The target is a bacterial four-helix bundle protein with this sequence: MAGEQSHRDLIAWQEAMNLVEAVYRVTSIFPKEEAFGLIAQMRRAAISIPSNIAEGAARNSSREFFQYLGVATASMAELETQLELAERLKILAKDTDILVRVRRVGRLVNSLRNSFRRGSSSL

The starting design is a 91-residue minibinder: SKKKKSSSEMAEEVVKFLRQAIEKMKAKSSPDDKSKFEAVLEALEQGDNEAMLELVKFVSNYQLNLKQLVYLYVDGDYEDVLETVELYLSQ

Folding the sequences together gives this model.
Amino acid sequence: MAGEQSHRDLIAWQEAMNLVEAVYRVTSIFPKEEAFGLIAQMRRAAISIPSNIAEGAARNSSREFFQYLGVATASMAELETQLELAERLKILAKDTDILVRVRRVGRLVNSLRNSFRRGSSSL
Amino acid sequence: SKKKKSSSEMAEEVVKFLRQAIEKMKAKSSPDDKSKFEAVLEALEQGDNEAMLELVKFVSNYQLNLKQLVYLYVDGDYEDVLETVELYLSQ
Repeated sequence: MAGEQSHRDLIAWQEAMNLVEAVYRVTSIFPKEEAFGLIAQMRRAAISIPSNIAEGAARNSSREFFQYLGVATASMAELETQLELAERLKILAKDTDILVRVRRVGRLVNSLRNSFRRGSSSL
Repeated sequence: SKKKKSSSEMAEEVVKFLRQAIEKMKAKSSPDDKSKFEAVLEALEQGDNEAMLELVKFVSNYQLNLKQLVYLYVDGDYEDVLETVELYLSQ
């Protein structure tokens, strides 16, 4: 019965999609010399997050979902590192709401992933 | 000191909003799934965290938001519960 819309109901996926939009907005005002550097890398890392959530959900396997959520958490760490770098280089403004969104999505993805570790482990 | 009193007040608020979110999930669920949401709501009212965890141990992808919220709540991550509930209820 699982349809192609199952991941669309997930709060983690919805917020990851909002994060991608925010990354595109923020990077649109980065210096153009970063087009193939930070802009490209940050957008790629951001897109990977909801993409892996959706792919994991489509597998209908808790073990596979856990693995895809692992890839999503790795992409979260990469993006957060890139945002901190952009801030240190003064390309990204210090008080943007994108850092709040990154941390929120990170908590959502981590908590979803952790629910499979506890729920699927026997003693 | 004041953190413990604030945590107790937070816990009561969390249960209230968590209940609202689960009720909304139940209202949108298929008839076959309503009994699981009802059981989770009863366990929440009883403060039976172990029952809540058992009830969401195996859920379909359509119930993953419920699983996520229950784990956050049982772990005591109340601010994250409220944040996630706010996102869900604002839809």

The binder meets the target mainly through its fourth and fifth helices. The site joins a stretch near the target's N-terminus, including Asp9, Leu10 and Ile11, to its last helix, where Leu108, Leu112 and Phe116 lie among serines and arginines. All structures and effects on binding here are computed, not measured, and may be mistaken. Each step swaps binder residues in the best design so far, called the reference.

The first step, L64I+N65P, ranks far worse. In the binder's fourth helix, Leu64 rests against target Leu10, Phe65 and Phe116, while Asn65 hydrogen-bonds to the backbone of target Asp9 and Ile11. The variant finds no reliable placement. Proline cannot make asparagine's bonds, a plausible cause, though the branched isoleucine may also fit poorly.

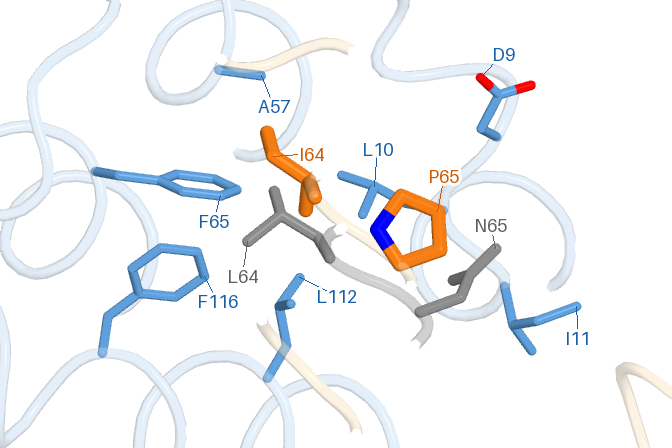
L64I+N65P near target Asp9, Leu10, Ile11 and Phe116, with old side chains gray, new ones orange and target residues blue. Here and below, any dashes link polar atoms that lie close in one sampled model; the text goes by what most predictions agree on, which may be fewer bonds.

With D75A+Y88P, predicted affinity falls sharply. Binder Asp75 had a salt bridge to target Arg118, and binder Tyr88 covered target Ile11. The docking now becomes uncertain. Alanine removes the charge, and proline probably disrupts the fifth helix as well as removing a ring.

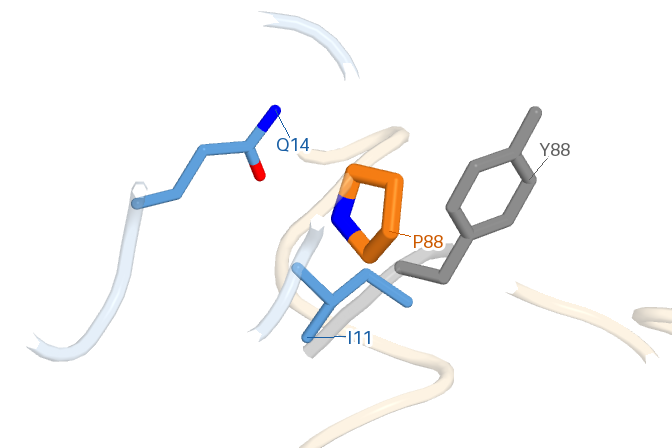
Y88P with target Ile11 and Gln14.

E83H ranks about level with the reference. The fifth helix trades its Glu83 salt bridge to target Arg107 for a histidine lying against target Arg104, and binder Thr84 loses touch with target Leu108. That salt bridge seems replaceable, perhaps because binder Asp80 also pairs with the same arginine.

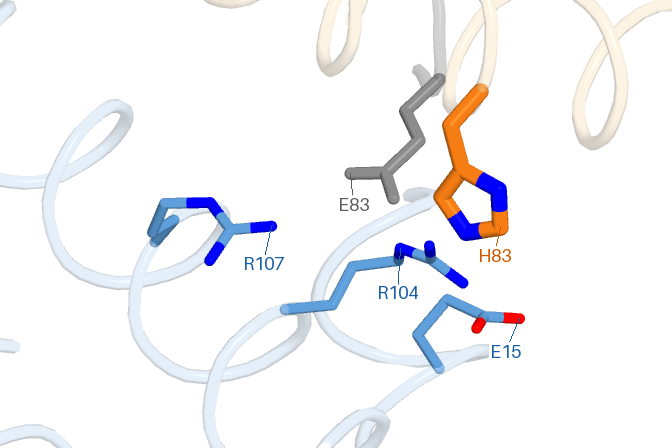
E83H with target Glu15, Arg104 and Arg107.

K57I+K67A also leaves the prediction essentially unchanged. In the third helix, Lys57 only grazed target Gly119, whereas isoleucine lies against it and target Arg118. Binder Lys67 bonded to the backbone of target Ser115 and leaned on Phe116, but alanine just brushes the serine. The binder shifts, gaining some contacts and losing others, so Lys67 looks dispensable in this combination.

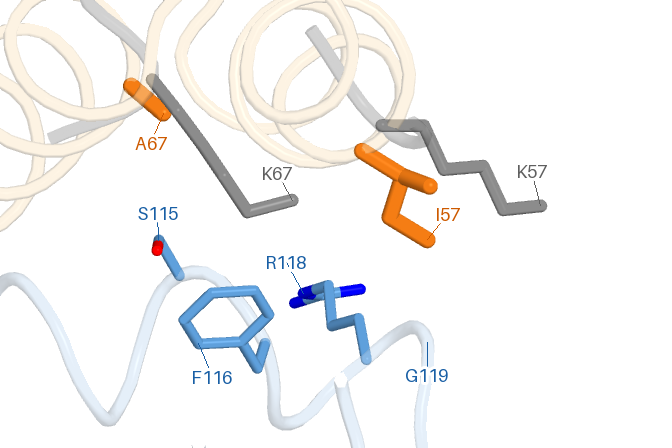
K57I+K67A with target Ser115, Phe116, Arg118 and Gly119.

Q91S comes out neither ahead nor behind. The binder's last residue gives up a hydrogen bond to target Gln14, which serine scarcely reaches. A bond made by an exposed chain end is probably worth little, since water can take its place.

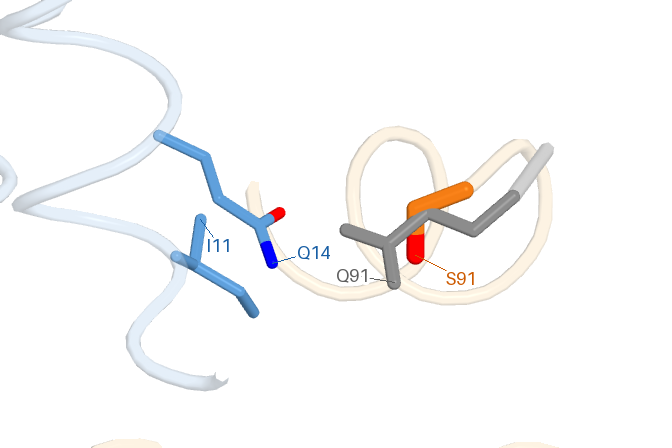
Q91S with target Ile11 and Gln14.

Predicted affinity holds steady with Y71Q. In the fourth helix, Tyr71 lay against target Ser115 and Arg118 and bonded to the backbone of Gly119. Glutamine keeps only the serine contact, and the salt bridge from binder Asp75 goes too. This edge of the site appears to contribute little.

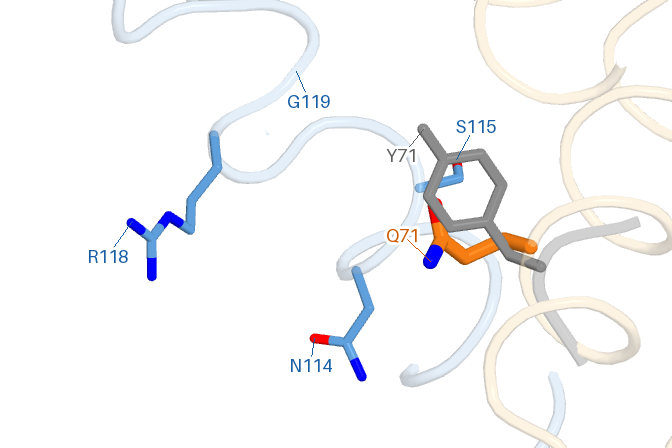
Y71Q with target Asn114, Ser115, Arg118 and Gly119.

N65R+K67E is a much poorer predicted binder, and its position on the target is unresolved. Arginine is probably too long to reproduce the bonds from binder Asn65 to the backbone of target Asp9 and Ile11. Glutamate meanwhile reverses the charge beside target Ser115 and Phe116, so the blame may be shared.

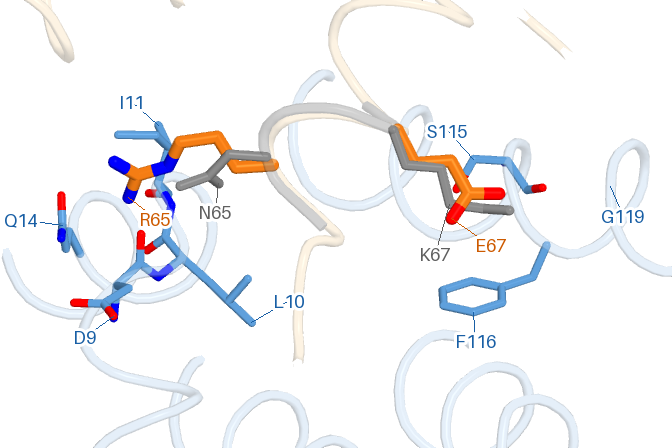
N65R+K67E, overlaid on the reference pose, with target Asp9, Ile11, Ser115 and Phe116.

L64F+L72H comes out behind in the prediction, without a dependable binding geometry. Phenylalanine may crowd the space binder Leu64 filled between target Leu10, Phe65 and Phe116. Histidine also puts a polar ring where binder Leu72 touched target Ser111.

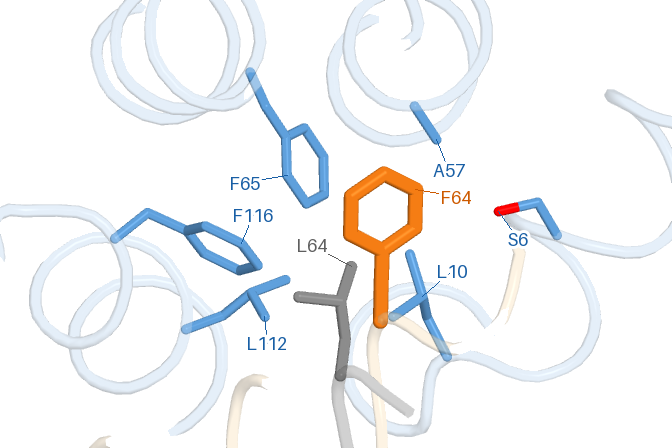
L64F with target Leu10, Phe65, Leu112 and Phe116.

K67G+Y71N ranks far below the reference and yields no trustworthy complex. Both swaps shorten side chains that lay against target Ser115. Each position has tolerated another substitution, so the trouble may be the combined loss of contact, or the presence of two weak helix formers a turn apart.

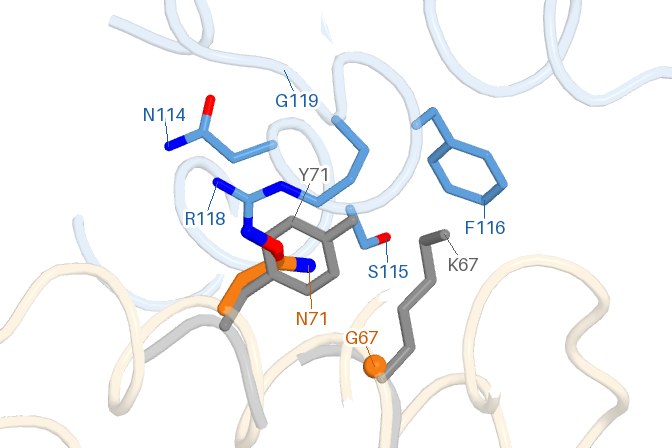
K67G+Y71N with target Asn114, Ser115, Phe116 and Arg118.

Predicted affinity drops steeply for D80K+L87Q, which has no well-defined docking. Binder Asp80 paired with target Arg107, a residue lysine should repel. Binder Leu87 sat against target Ile11, Glu15 and Leu108, where glutamine offers less hydrophobic surface. Either swap could unsettle the fifth helix's hold.

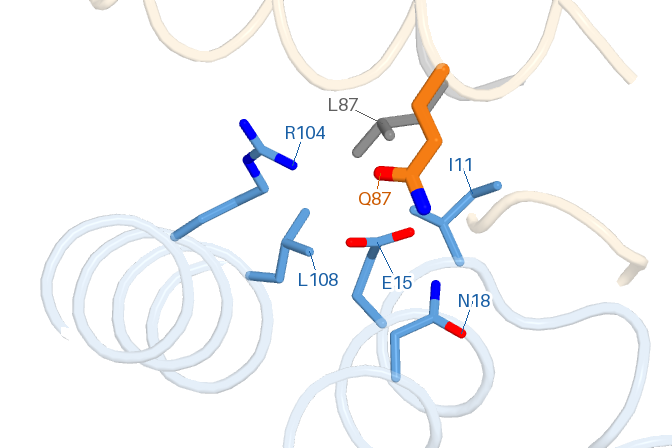
L87Q, overlaid on the reference pose, with target Ile11, Glu15 and Leu108.

K57E+Y88P comes out far behind, again with uncertain placement. Binder Lys57 had little contact to lose, although its charge is reversed. The likelier cause is proline replacing the tyrosine over target Ile11, since both variants carrying it fare badly.

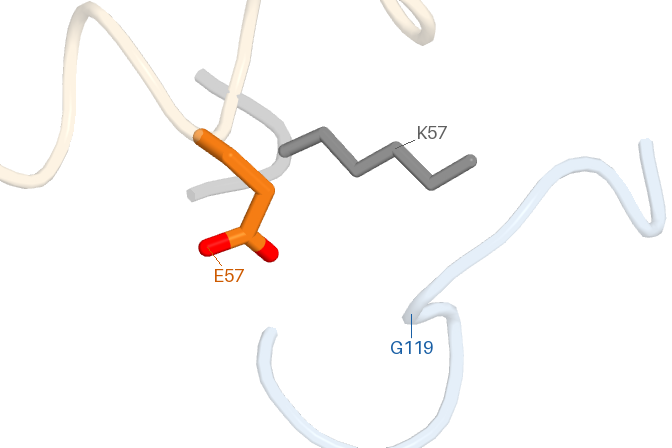
K57E with target Gly119.

L64P+K67G is a far better predicted binder and becomes the reference. Pro64 keeps leucine's contacts with target Leu10 and Phe116 but leaves Phe65, and Gly67 only skims target Ser115. The binder shifts and engages more of its third helix: Val56 meets target Ser115, Lys57 meets Phe116, and Ser60 bonds to the Ser115 backbone. It gives up the bond from its Asn61 to target Ala57, along with the contacts of its Tyr71 and Asp75 with target Arg118.

Proline is often comfortable in a helix's first turn, where position 64 lies, and the smaller side chains may let the third helix approach. Neither swap is tested alone, so the credit belongs to the pair. Gly67 also appeared beside Asn71 in a much poorer design, which suggests that its effect depends on its neighbors.

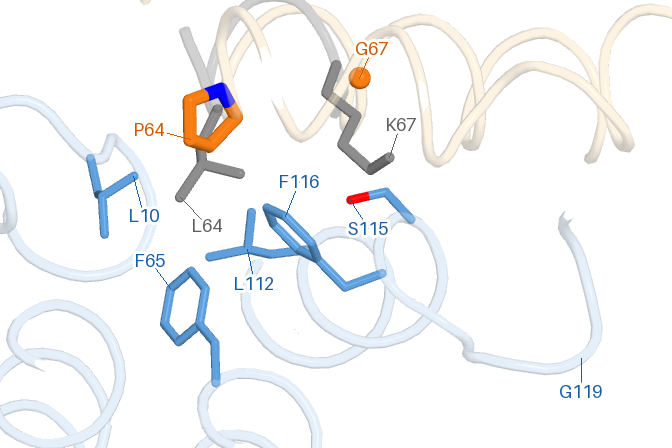
L64P+K67G with target Leu10, Phe65, Ser115 and Phe116.

Against this new reference, V59I+Q68H ranks much worse. Binder position 59 stays clear of the target with either residue. Binder Gln68 bonded to target Ser111 and the Leu108 backbone, and lay against Leu112. Histidine keeps these interactions and adds a bond to the Leu112 backbone, while binder Glu83 gains a salt bridge to target Arg104. The contacts do not explain the decline, though strain from the rigid ring or within the binder is possible.

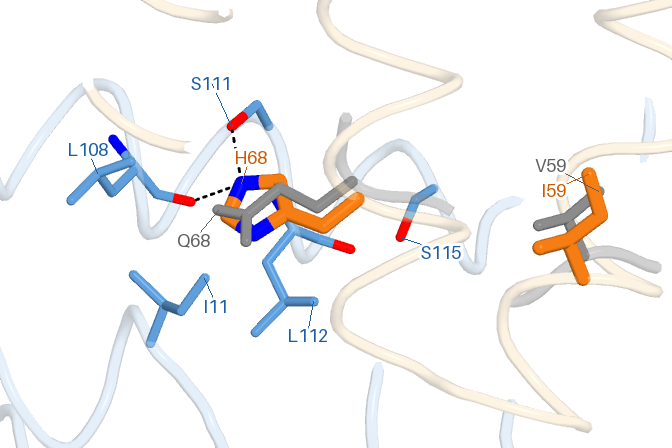
V59I+Q68H with target Leu108, Ser111, Leu112 and Ser115.

F58M+L72Q lowers predicted affinity. Binder position 58 makes no lasting contact before or after. Gln72 adds a hydrogen bond to target Ser111, which leucine only touched, and binder Glu83 pairs with target Arg107. However, binder Val56, Lys57 and Ser60 lose their hold on target Ser115 and Phe116. That loss probably outweighs the gains, and may stem from altered packing of the third helix around Met58.

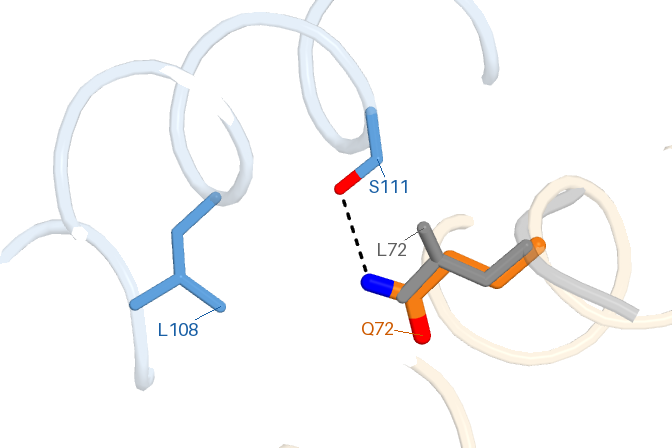
L72Q with target Leu108 and Ser111.

S60T+N65G falls far behind in the prediction and has no settled pose. Threonine keeps a hydroxyl, but its methyl group may crowd binder Ser60's place against target Ser115 and Phe116. Glycine removes the amide that bonded to the backbone of target Asp9 and Ile11. Every variant lacking binder Asn65 fares very poorly, although each carries a second swap.

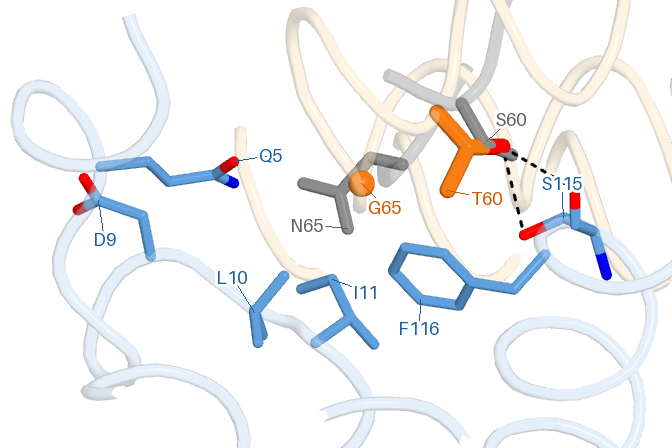
S60T+N65G with target Asp9, Ile11, Ser115 and Phe116.

L53V+Q91L is a poorer predicted binder. Binder Leu53 had no consistent target contact, and valine only grazes target Gly119. In this reference, binder Gln91 bonds to the backbone of target Asp9, whereas leucine rests against target Gln14. The lost bond may matter, but serine was tolerated here in the earlier pose, so valine's weaker helix preference is another candidate.

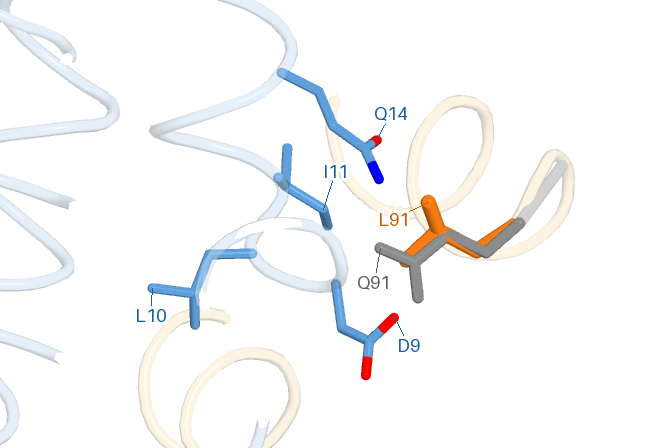
Q91L with target Asp9, Ile11 and Gln14.

Predicted affinity rises with Q63D, which is kept. Neither residue makes a persistent target contact from this loop just before the fourth helix. The changes appear elsewhere: binder Asp80 and Glu83 gain salt bridges to target Arg104, binder Thr84 hydrogen-bonds to it, and binder Tyr71 leaves target Ser115. The effect is presumably indirect. Aspartate may cap the start of the helix ahead of Pro64, and its negative charge may suit the arginine-rich site.

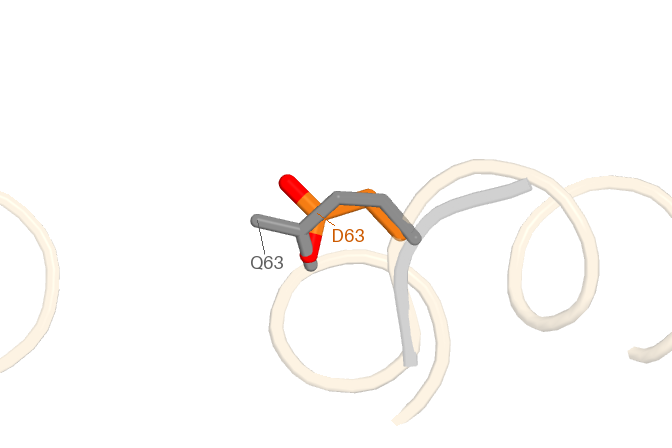
Q63D, with no target residue close enough to be drawn.

The best design carries Q63D+L64P+K67G. It ranks far better than the start, and its interface is predicted with confidence: SKKKKSSSEMAEEVVKFLRQAIEKMKAKSSPDDKSKFEAVLEALEQGDNEAMLELVKFVSNYDPNLGQLVYLYVDGDYEDVLETVELYLSQ

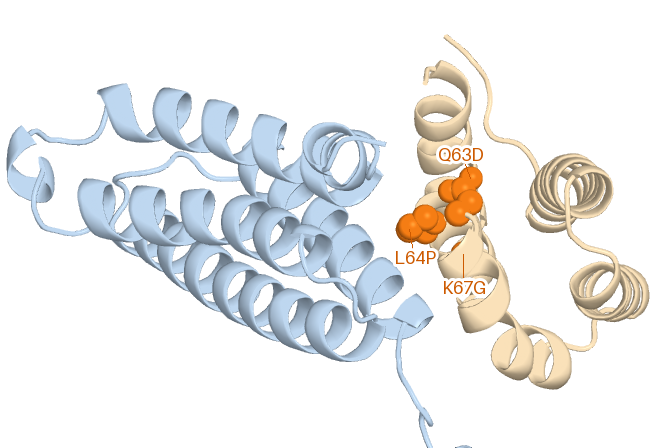
The final complex, with the target pale blue, the binder pale orange and side chains that differ from the start shown as orange spheres.

For this target, the predictions favor a compact binder surface against Leu10, Ser115 and Phe116. Binder Pro64 and Gly67 provide it together, with Val56, Lys57 and the small hydroxyl of Ser60 contacting from the third helix and Asp63 helping indirectly. The favored designs keep the amides of binder Asn65, bonded to the backbone of target Asp9 and Ile11, and binder Gln68, reaching target Leu108 and Ser111. They also keep hydrophobic Leu72 beside target Ser111, Leu87 and Tyr88 over target Ile11, and acidic residues facing target Arg104 and Arg107, particularly at binder position 80.

Binder positions 71, 83 and 91 each tolerate a polar substitution in the starting design, and contact with target Arg118 appears optional. The predictions argue against replacing binder Asn65, placing proline at 88, adding bulk at 60, 64 or 68, or combining a positive charge at 80 with a polar residue at 87. These warnings come from paired swaps, so they are firmer for the combinations than for any single residue.